# Side-chain swaps in a minibinder against a CBS domain protein

The target is a CBS domain containing membrane protein from Chloroflexota.

Target sequence: MSRPPICISESTTLPEARRLMQRRRVRRLPVLDSDGRLAGIVTEGDINRISDSQVHDMRQYNLYHRVVDLPVRDFMTRTVITVGPDEPVIAVAQLLLRHRIGGVPVVEGEQVVGVITESDLFRRMVQQEAREWGVGSET

Starting binder sequence: PPPSRLLMSFMYTVFIRSGNDDLAEATLEAAEEGDEPLLRELVARAEEALEEREAEEDEGEEESQ

A model of the two together, with the target as the first chain:
Amino acid sequence: MSRPPICISESTTLPEARRLMQRRRVRRLPVLDSDGRLAGIVTEGDINRISDSQVHDMRQYNLYHRVVDLPVRDFMTRTVITVGPDEPVIAVAQLLLRHRIGGVPVVEGEQVVGVITESDLFRRMVQQEAREWGVGSET
Amino acid sequence: PPPSRLLMSFMYTVFIRSGNDDLAEATLEAAEEGDEPLLRELVARAEEALEEREAEEDEGEEESQ
């Protein structure tokens, strides 16, 4: 689990979210409300789809200006799949594959305490499987 | 023993999302053929792809003068 979590507010704009994803090398950001509770999630894919739609209409100068001011609360996913801090690795991995998502917020008592991504799980599964098979060469 | 099917599914996803479509296809082929040495090599390649993104983040924290 990656700690501390990289989160944004509902008022963060689309360009700000994109810059943060690029700078921090993350493809998703949990969105917090003013009380610090999970309000939604945005992904790099969401931002790309919205940006491509607005670029398609770039002869419409006013639409371009609206995209640069677009807050994430206007396009974020509000029904967020989450896990608790004690969820088994295998269960989280199956959940990511089943829902075809690259990561989930870890929530404890309505507070986001981390994000688990497919890369986090991949590393953990490799460590577990290699350790079990590497031990087989001992007497 | 070869990597589990769950791990291979994740490995495939890692390759697709990092732009390594040929390695993603190689993963599927190696899994079909049961080519354990190739599957282990592909796991190492997937770890490298993930580490390359994280290494750039670590170096991006810069002590510019």
């Amino acid at each position: 689990m990656s700690r501390p979590p990289i989160c944004i507010s509902e008022s963060t704009t689309l360009p700000e979210a994109r810059r943060l994803m690029q700078r921090r090398r993350v493809r998703r950001l949990p969105v917090l409300d003013s009380d610090g509770r999970l309000a939604g999630i945005v992904t790099e894919g969401d931002i790309n789809r919205i940006s491509d739609s607005q670029v398609h209409d770039m002869r419409q100068y006013n639409l371009y200006h609206r995209v640069v001011d677009l807050p994430v609360r206007d396009f974020m996913t509000r029904t967020v799949i989450t896990v608790g801090p004690d969820e088994p690795v295998i269960a989280v991995a199956q959940l990511l594959l089943r829902h075809r998502i690259g990561g989930v917020p870890v929530v404890e008592g309505e507070q986001v305490v981390g994000v688990i991504t497919e890369s986090d799980l991949f590393r953990r599964m490799v460590q577990q499987e290699a350790r079990e098979w590497g031990v087989g060469s001992e007497t | 023993p070869p990597p589990s099917r769950l791990l291979m599914s994740f490995m495939y996803t890692v390759f697709i999302r990092s732009g390594n479509d040929d390695l993603a296809e190689a993963t599927l082929e190696a899994a079909e053929e049961g080519d354990e040495p190739l599957l282990r090599e592909l796991v190492a390649r997937a770890e490298e792809a993930l580490e390359e993104r994280e290494a750039e983040e670590d170096e991006g924290e810069e002590e510019s003068q």

All structures and binding changes described here are computational predictions, not experimental observations.

(1) The variant S4→F, E54→Q is inferior to the starting design by the score. F4 keeps the backbone hydrogen bond to target E129, but trades serine's side-chain bond for packing against target E129 and W133. In helix 3, neutral Q54 loses the salt bridge to target R123, and the binder shifts. Either polar loss could contribute, and the starting design remains the running best.

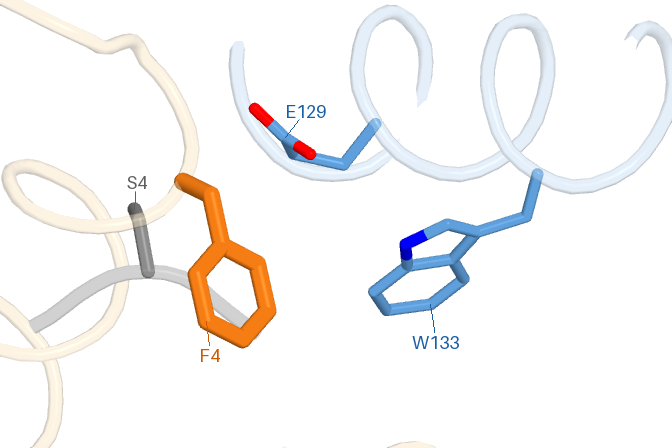
S4→F beside target E129 and W133, with the old side chain gray, the new one orange and target residues blue. Here and below, any dashes link polar atoms that lie close in one sampled model; a bond that most other predictions lack is treated as absent in the text.

(2) With S4→H and F10→D, the design is far inferior by the score and is discarded. F10, in helix 1, lies against a largely hydrophobic target patch that includes A93, L97, L121, F122 and M125. The variant cannot be placed reliably on the target. Burying a carboxylate in that patch is the likely problem, although the removal of S4, which bonds to target E129, may add to it.

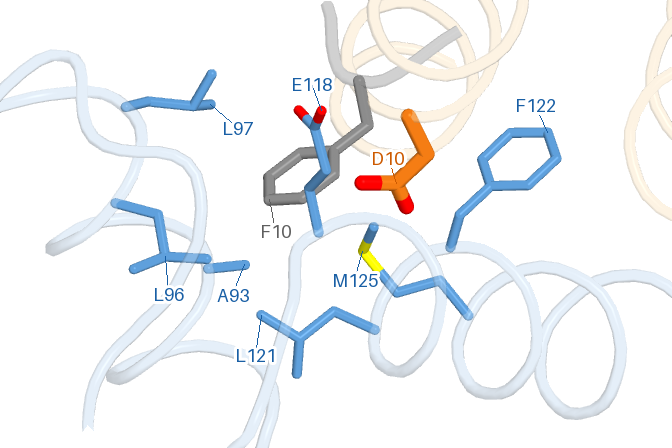
F10→D, overlaid on the earlier pose, among target A93, L96, L97, E118, L121, F122 and M125.

(3) The swaps R17→Y and E56→S give an inferior score and are not kept. In helix 1, R17 forms a salt bridge with target E118, whereas tyrosine only grazes it, and the binder moves so that its F10 leaves target L96. Loop position 56 has no stable contact in either form, which points to the lost charge pair.

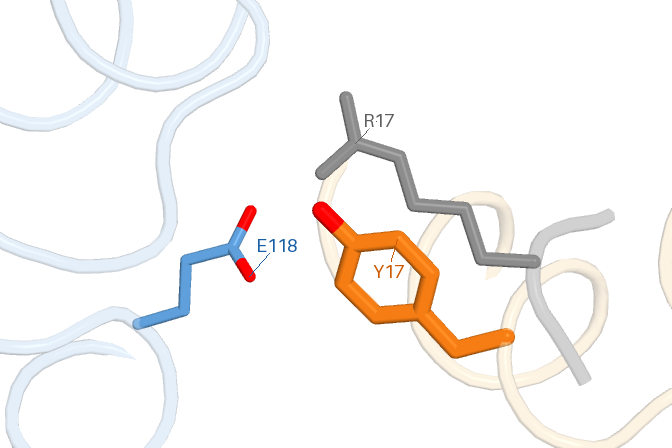
R17→Y near target E118, with the old binder overlaid on the new pose.

(4) Combining F10→V with V43→Y is far inferior by the score, and the running best stands. No dependable binding mode emerges. Valine may be too short to fill the space held by F10, while tyrosine may crowd the site where V43 of helix 3 meets target V126. The two effects cannot be separated.

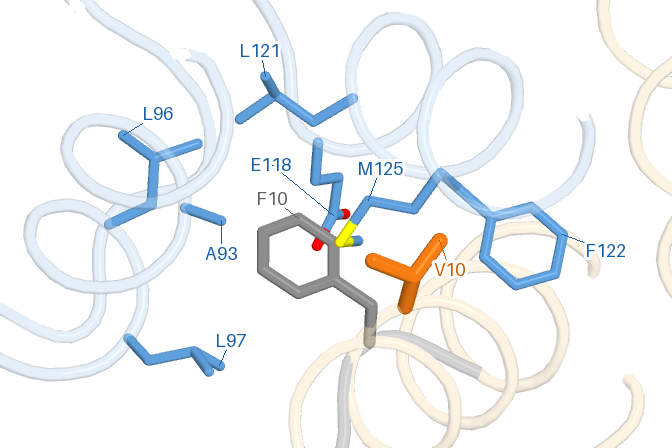
F10→V, overlaid on the earlier pose, with target residues including A93, L97, F122 and M125.

(5) The single swap R40→Y is superior by the score and becomes the running best. Arginine at this helix 3 position has no lasting partner on the target, but tyrosine rests against target W133. An aromatic ring suits the broad face of tryptophan, and this added packing probably explains the gain.

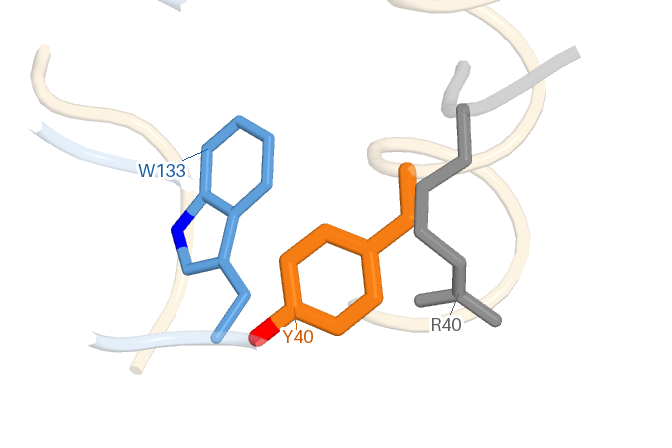
R40→Y beside target W133.

(6) R17→K together with D58→G is superior by the score, and both are carried forward. Lysine preserves the salt bridge to target E118, while glycine, in the C-terminal loop, gives up one to target R25. These contacts do not explain the improvement. Glycine may let the tail settle more easily, but neither swap is tested alone.

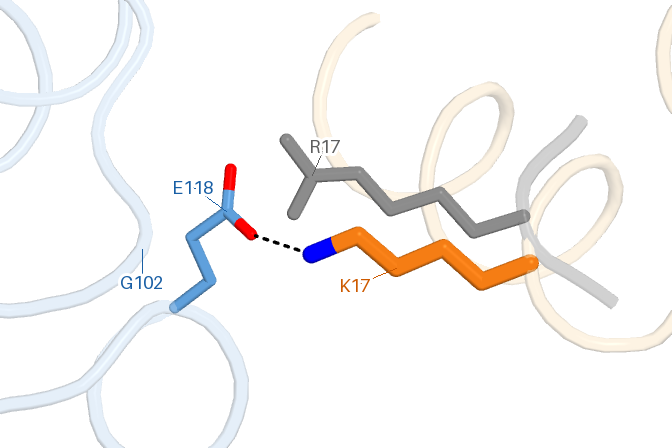
R17→K with target G102 and E118.

(7) On its own, V43→R is far inferior by the score and is rejected. Valine touches both V126 and W133 of the target, and arginine retains only V126. Binder L7 also loses target W133, and binder P1 loses target E132. A long, charged side chain appears to disrupt a compact hydrophobic cluster shared by helices 1 and 3.

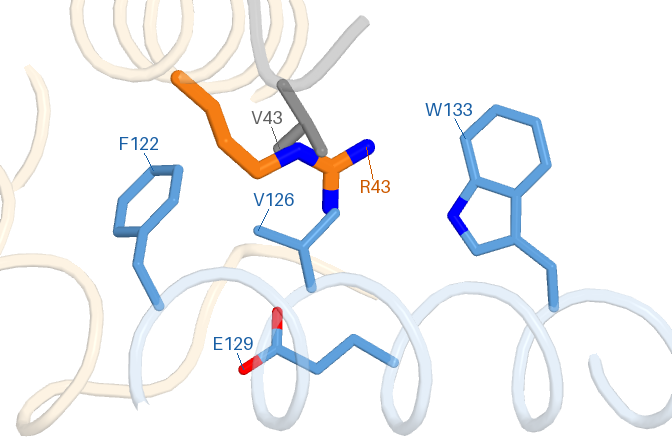
V43→R among target F122, V126, E129 and W133.

(8) By the score, L6→G is inferior to the running best, so leucine stays. From helix 1, L6 covers target I90, Q94 and M125, whereas glycine makes only glancing contact with I90 and M125. The lost packing is the simplest explanation, and glycine's low helix propensity may also count.

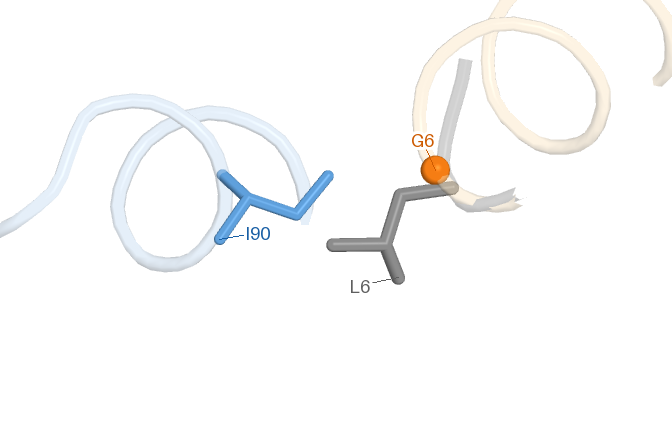
L6→G near target I90, with the old binder overlaid on the new pose.

(9) The variant F10→M, S64→N is superior by the score and takes over as the running best. Methionine keeps the contacts with target A93, L97, L121, F122 and M125, dropping only E118, so a long, flexible nonpolar chain seems able to replace the ring. In the tail, the previously unengaged position 64 now meets target T77 through packing and a backbone hydrogen bond. Further backbone bonds link binder G58 to target E44 and N48, and binder Q65 to target R28. The benefit could come from the patch, the tail or both.

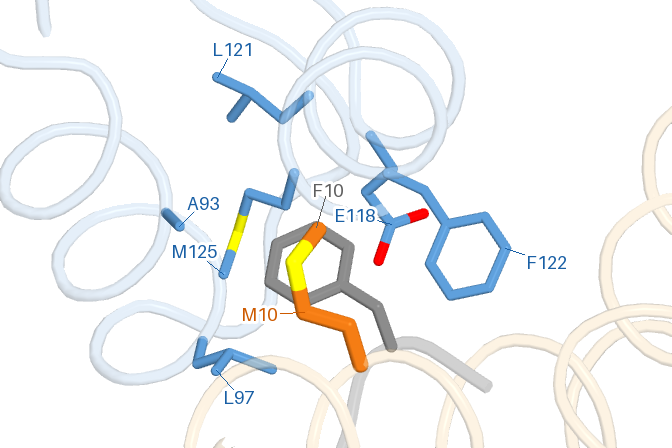
F10→M among target A93, L97, E118, L121, F122 and M125.

(10) Pairing L50→P with Q65→S produces a far inferior score, and neither is retained. L50 lies against target S119 and F122. The terminal Q65 nestles among target I41, V80, I81 and I101 and hydrogen-bonds to target R28, I81 and G103. Neither replacement holds a contact, the binder shifts, and its E54 loses target S119 and R123. Proline probably distorts helix 3, and serine may be too short to anchor the tail.

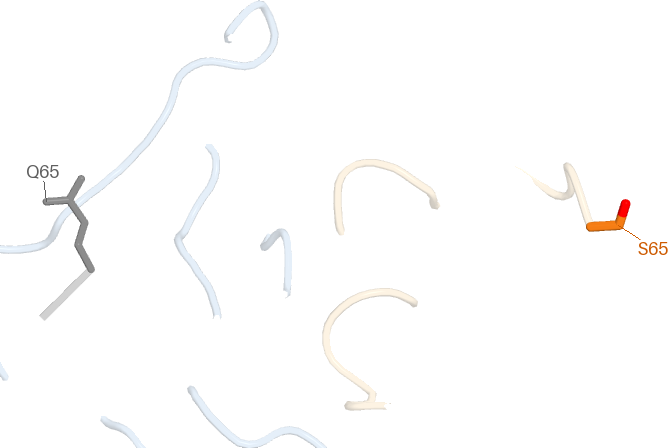
Q65→S, with the old binder overlaid on the new pose and no target residue near enough to draw.

(11) E59→H leaves the score essentially unchanged and is not adopted. Glutamate at this tail position only brushes target R27 and E44, and histidine only brushes target N48. The side chain seems peripheral in either form.

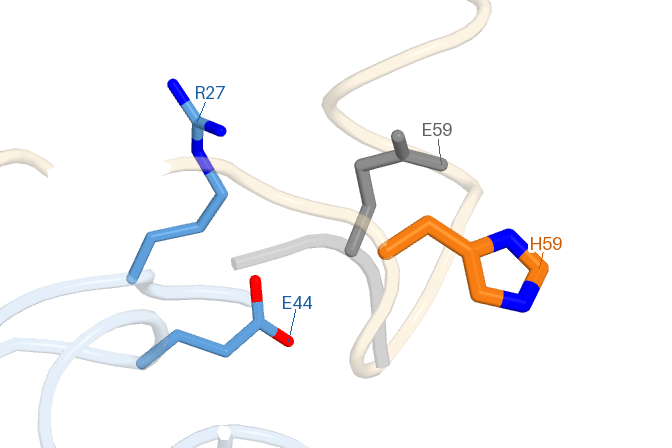
E59→H near target R27 and E44.

(12) With L6→T and V14→I, both in helix 1, the design is superior by the score and becomes the running best. Threonine loses target A93 but still covers I90, Q94 and M125, and it adds a hydrogen bond to Q94. Isoleucine, one carbon larger than valine, reaches target E118 and F122 from a position that had no stable contact. Binder S9 also gains target L97, while binder M10 loses target M125. Each swap offers a plausible benefit, and their shares are unresolved.

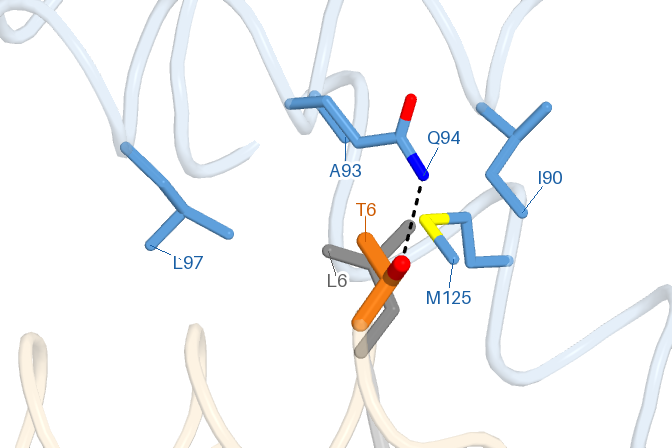
L6→T among target I90, A93, Q94, L97 and M125.

(13) The helix 3 swaps E47→Q and E51→R score about level with the running best, which is retained. Glutamine lies against target F122 as glutamate does, suggesting that this contact needs no charge. Position 51 gives up only a marginal approach to target R123.

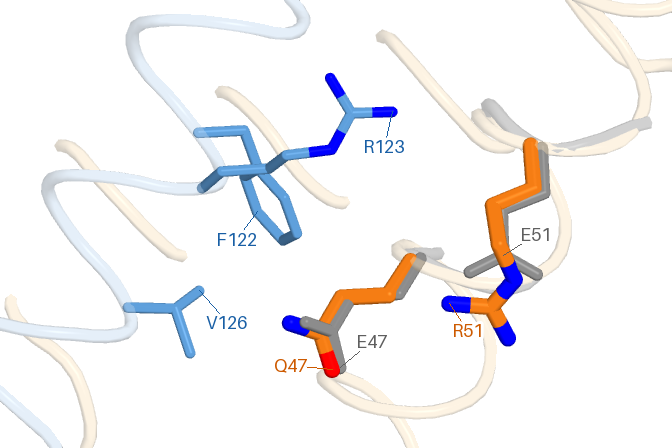
E47→Q and E51→R with target F122, R123 and V126.

(14) E51→D with E54→Q is comparable by the score and is not carried forward. Q54 loses the hydrogen bond to target S119 and the salt bridge to target R123, but D51, a helical turn away, forms its own bridge to R123. Binder Q65 also adds a backbone bond to target G102. The relocated charge pair may compensate for the loss.

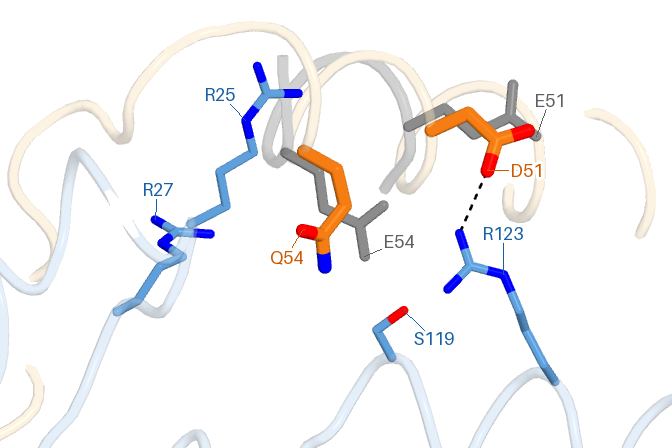
E54→Q and E51→D with target R25, R27, S119 and R123.

(15) The variant Y40→N, E47→F is inferior by the score and is dropped. Phenylalanine extends the packing at position 47 from target F122 to R123 and V126, but asparagine scarcely reaches target W133. Binder E54 also loses its bridge to target R123, and binder P1 leaves target E132. Given variant 5, removing the tyrosine probably accounts for part of the decline.

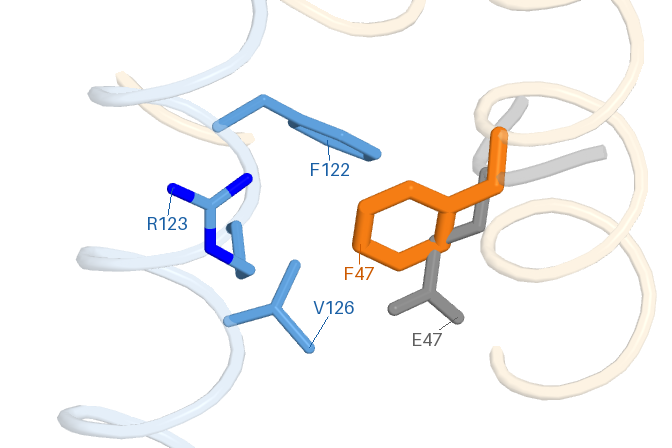
E47→F beside target F122, R123 and V126.

(16) The score is about the same after E57→D and E61→A, so the running best stands. Position 57 stays at the fringe of the interface, while A61 loses a salt bridge to target R27 and a backbone hydrogen bond to target R49. Such polar contacts may be worth little in a flexible tail, where water competes for them.

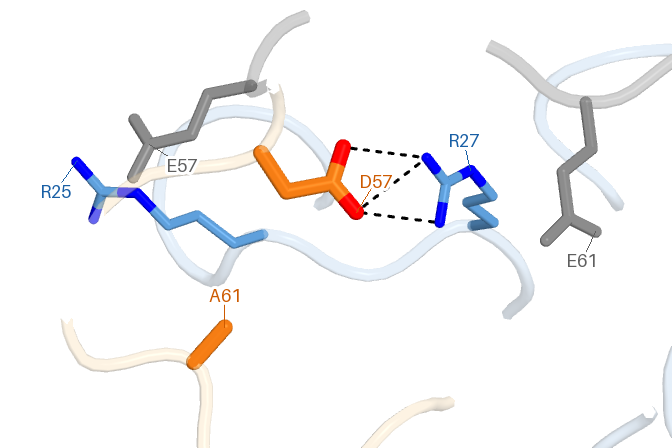
E61→A and E57→D near target R25 and R27, with the old binder overlaid on the new pose.

(17) L7→K plus E59→R is far inferior by the score and is rejected. L7 of helix 1 sits among target F122, M125, V126, E129 and W133, and the variant finds no well-defined placement. Since position 59 is peripheral and tolerates histidine, a charge in leucine's mostly nonpolar site is the likelier cause, although an effect of arginine is not excluded.

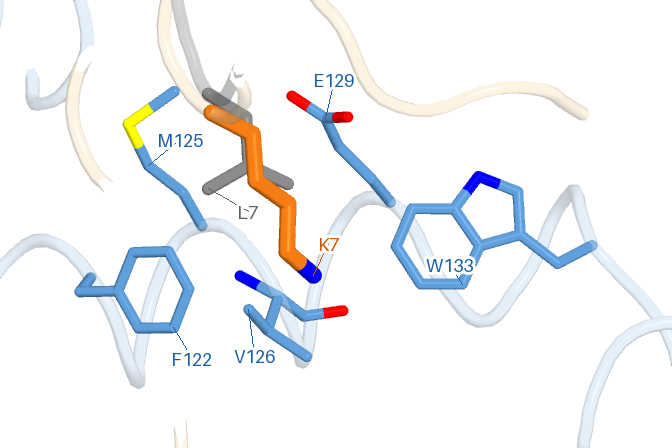
L7→K, overlaid on the earlier pose, among target F122, M125, V126, E129 and W133.

(18) Together, E47→D and E61→R are on a par with the running best by the score and are not kept. Position 47 exchanges packing against target F122 for a salt bridge to target R123. R61 loses the bridge to target R27 but keeps the backbone bond to target R49, and binder Q65 gains target V80. These changes may offset one another, or each may be minor.

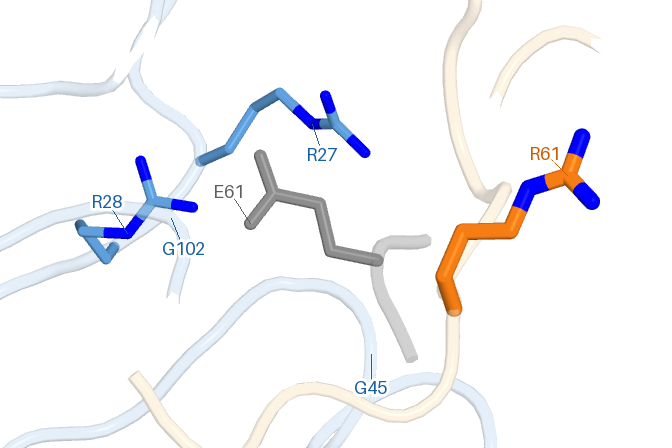
E61→R with target R27, R28, G45 and G102.

(19) The swaps T6→I and V43→D make the design far inferior by the score, and both are discarded. The complex can no longer be modelled with confidence. Isoleucine cannot form threonine's side-chain hydrogen bond to target Q94, but the similar leucine is accommodated there in earlier designs. Suspicion therefore falls mainly on aspartate, which puts a charge where valine meets target V126 and W133.

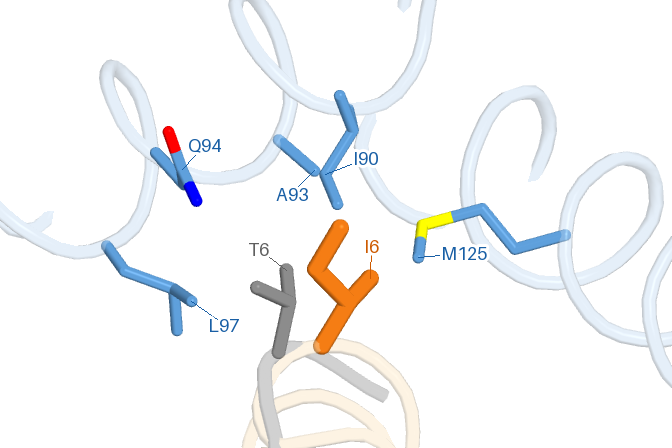
T6→I, overlaid on the earlier pose, among target I90, A93, Q94, L97 and M125.

The overall best is variant 12, which is far superior to the starting design by the score and has a confidently predicted interface. It carries L6→T, F10→M, V14→I, R17→K, R40→Y, D58→G and S64→N.

Final binder sequence: PPPSRTLMSMMYTIFIKSGNDDLAEATLEAAEEGDEPLLYELVARAEEALEEREAEEGEGEEENQ

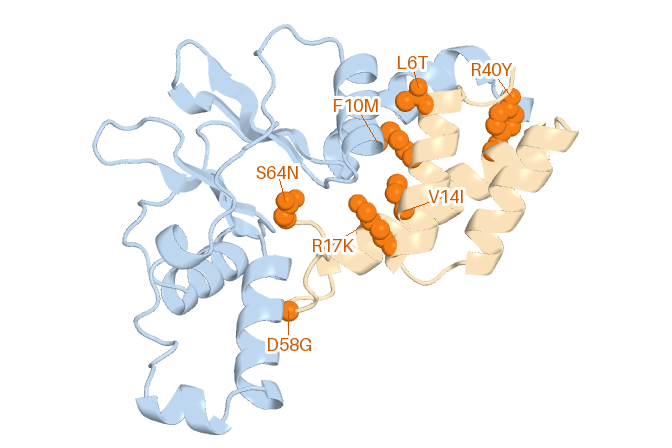
The final complex, with the target pale blue, the binder pale orange and side chains that differ from the start as orange spheres.

The predictions favor a binder whose helices 1 and 3 cover the target's hydrophobic surface around L97, F122, M125, V126 and W133. On the binder, this calls for leucine at 7, a large nonpolar residue such as methionine at 10, a compact valine at 43 and an aromatic ring at 40, with I14 and L50 adding packing against target F122. Position 6 does better with a side chain that reaches target I90 and Q94, as leucine and threonine do.

Around this core, the predictions favor a positive residue at binder position 17 for target E118, and an acid at 54 or 51 for target R123. The best design also fastens its tail through backbone hydrogen bonds and Q65, whereas the tail's side chains at 57, 59 and 61 appear tolerant of change. The clearest things to avoid are a charge at binder position 43 and glycine at 6. Paired swaps also argue against charges at 7 and 10, a short side chain at 10, a bulky one at 43 and proline within helix 3.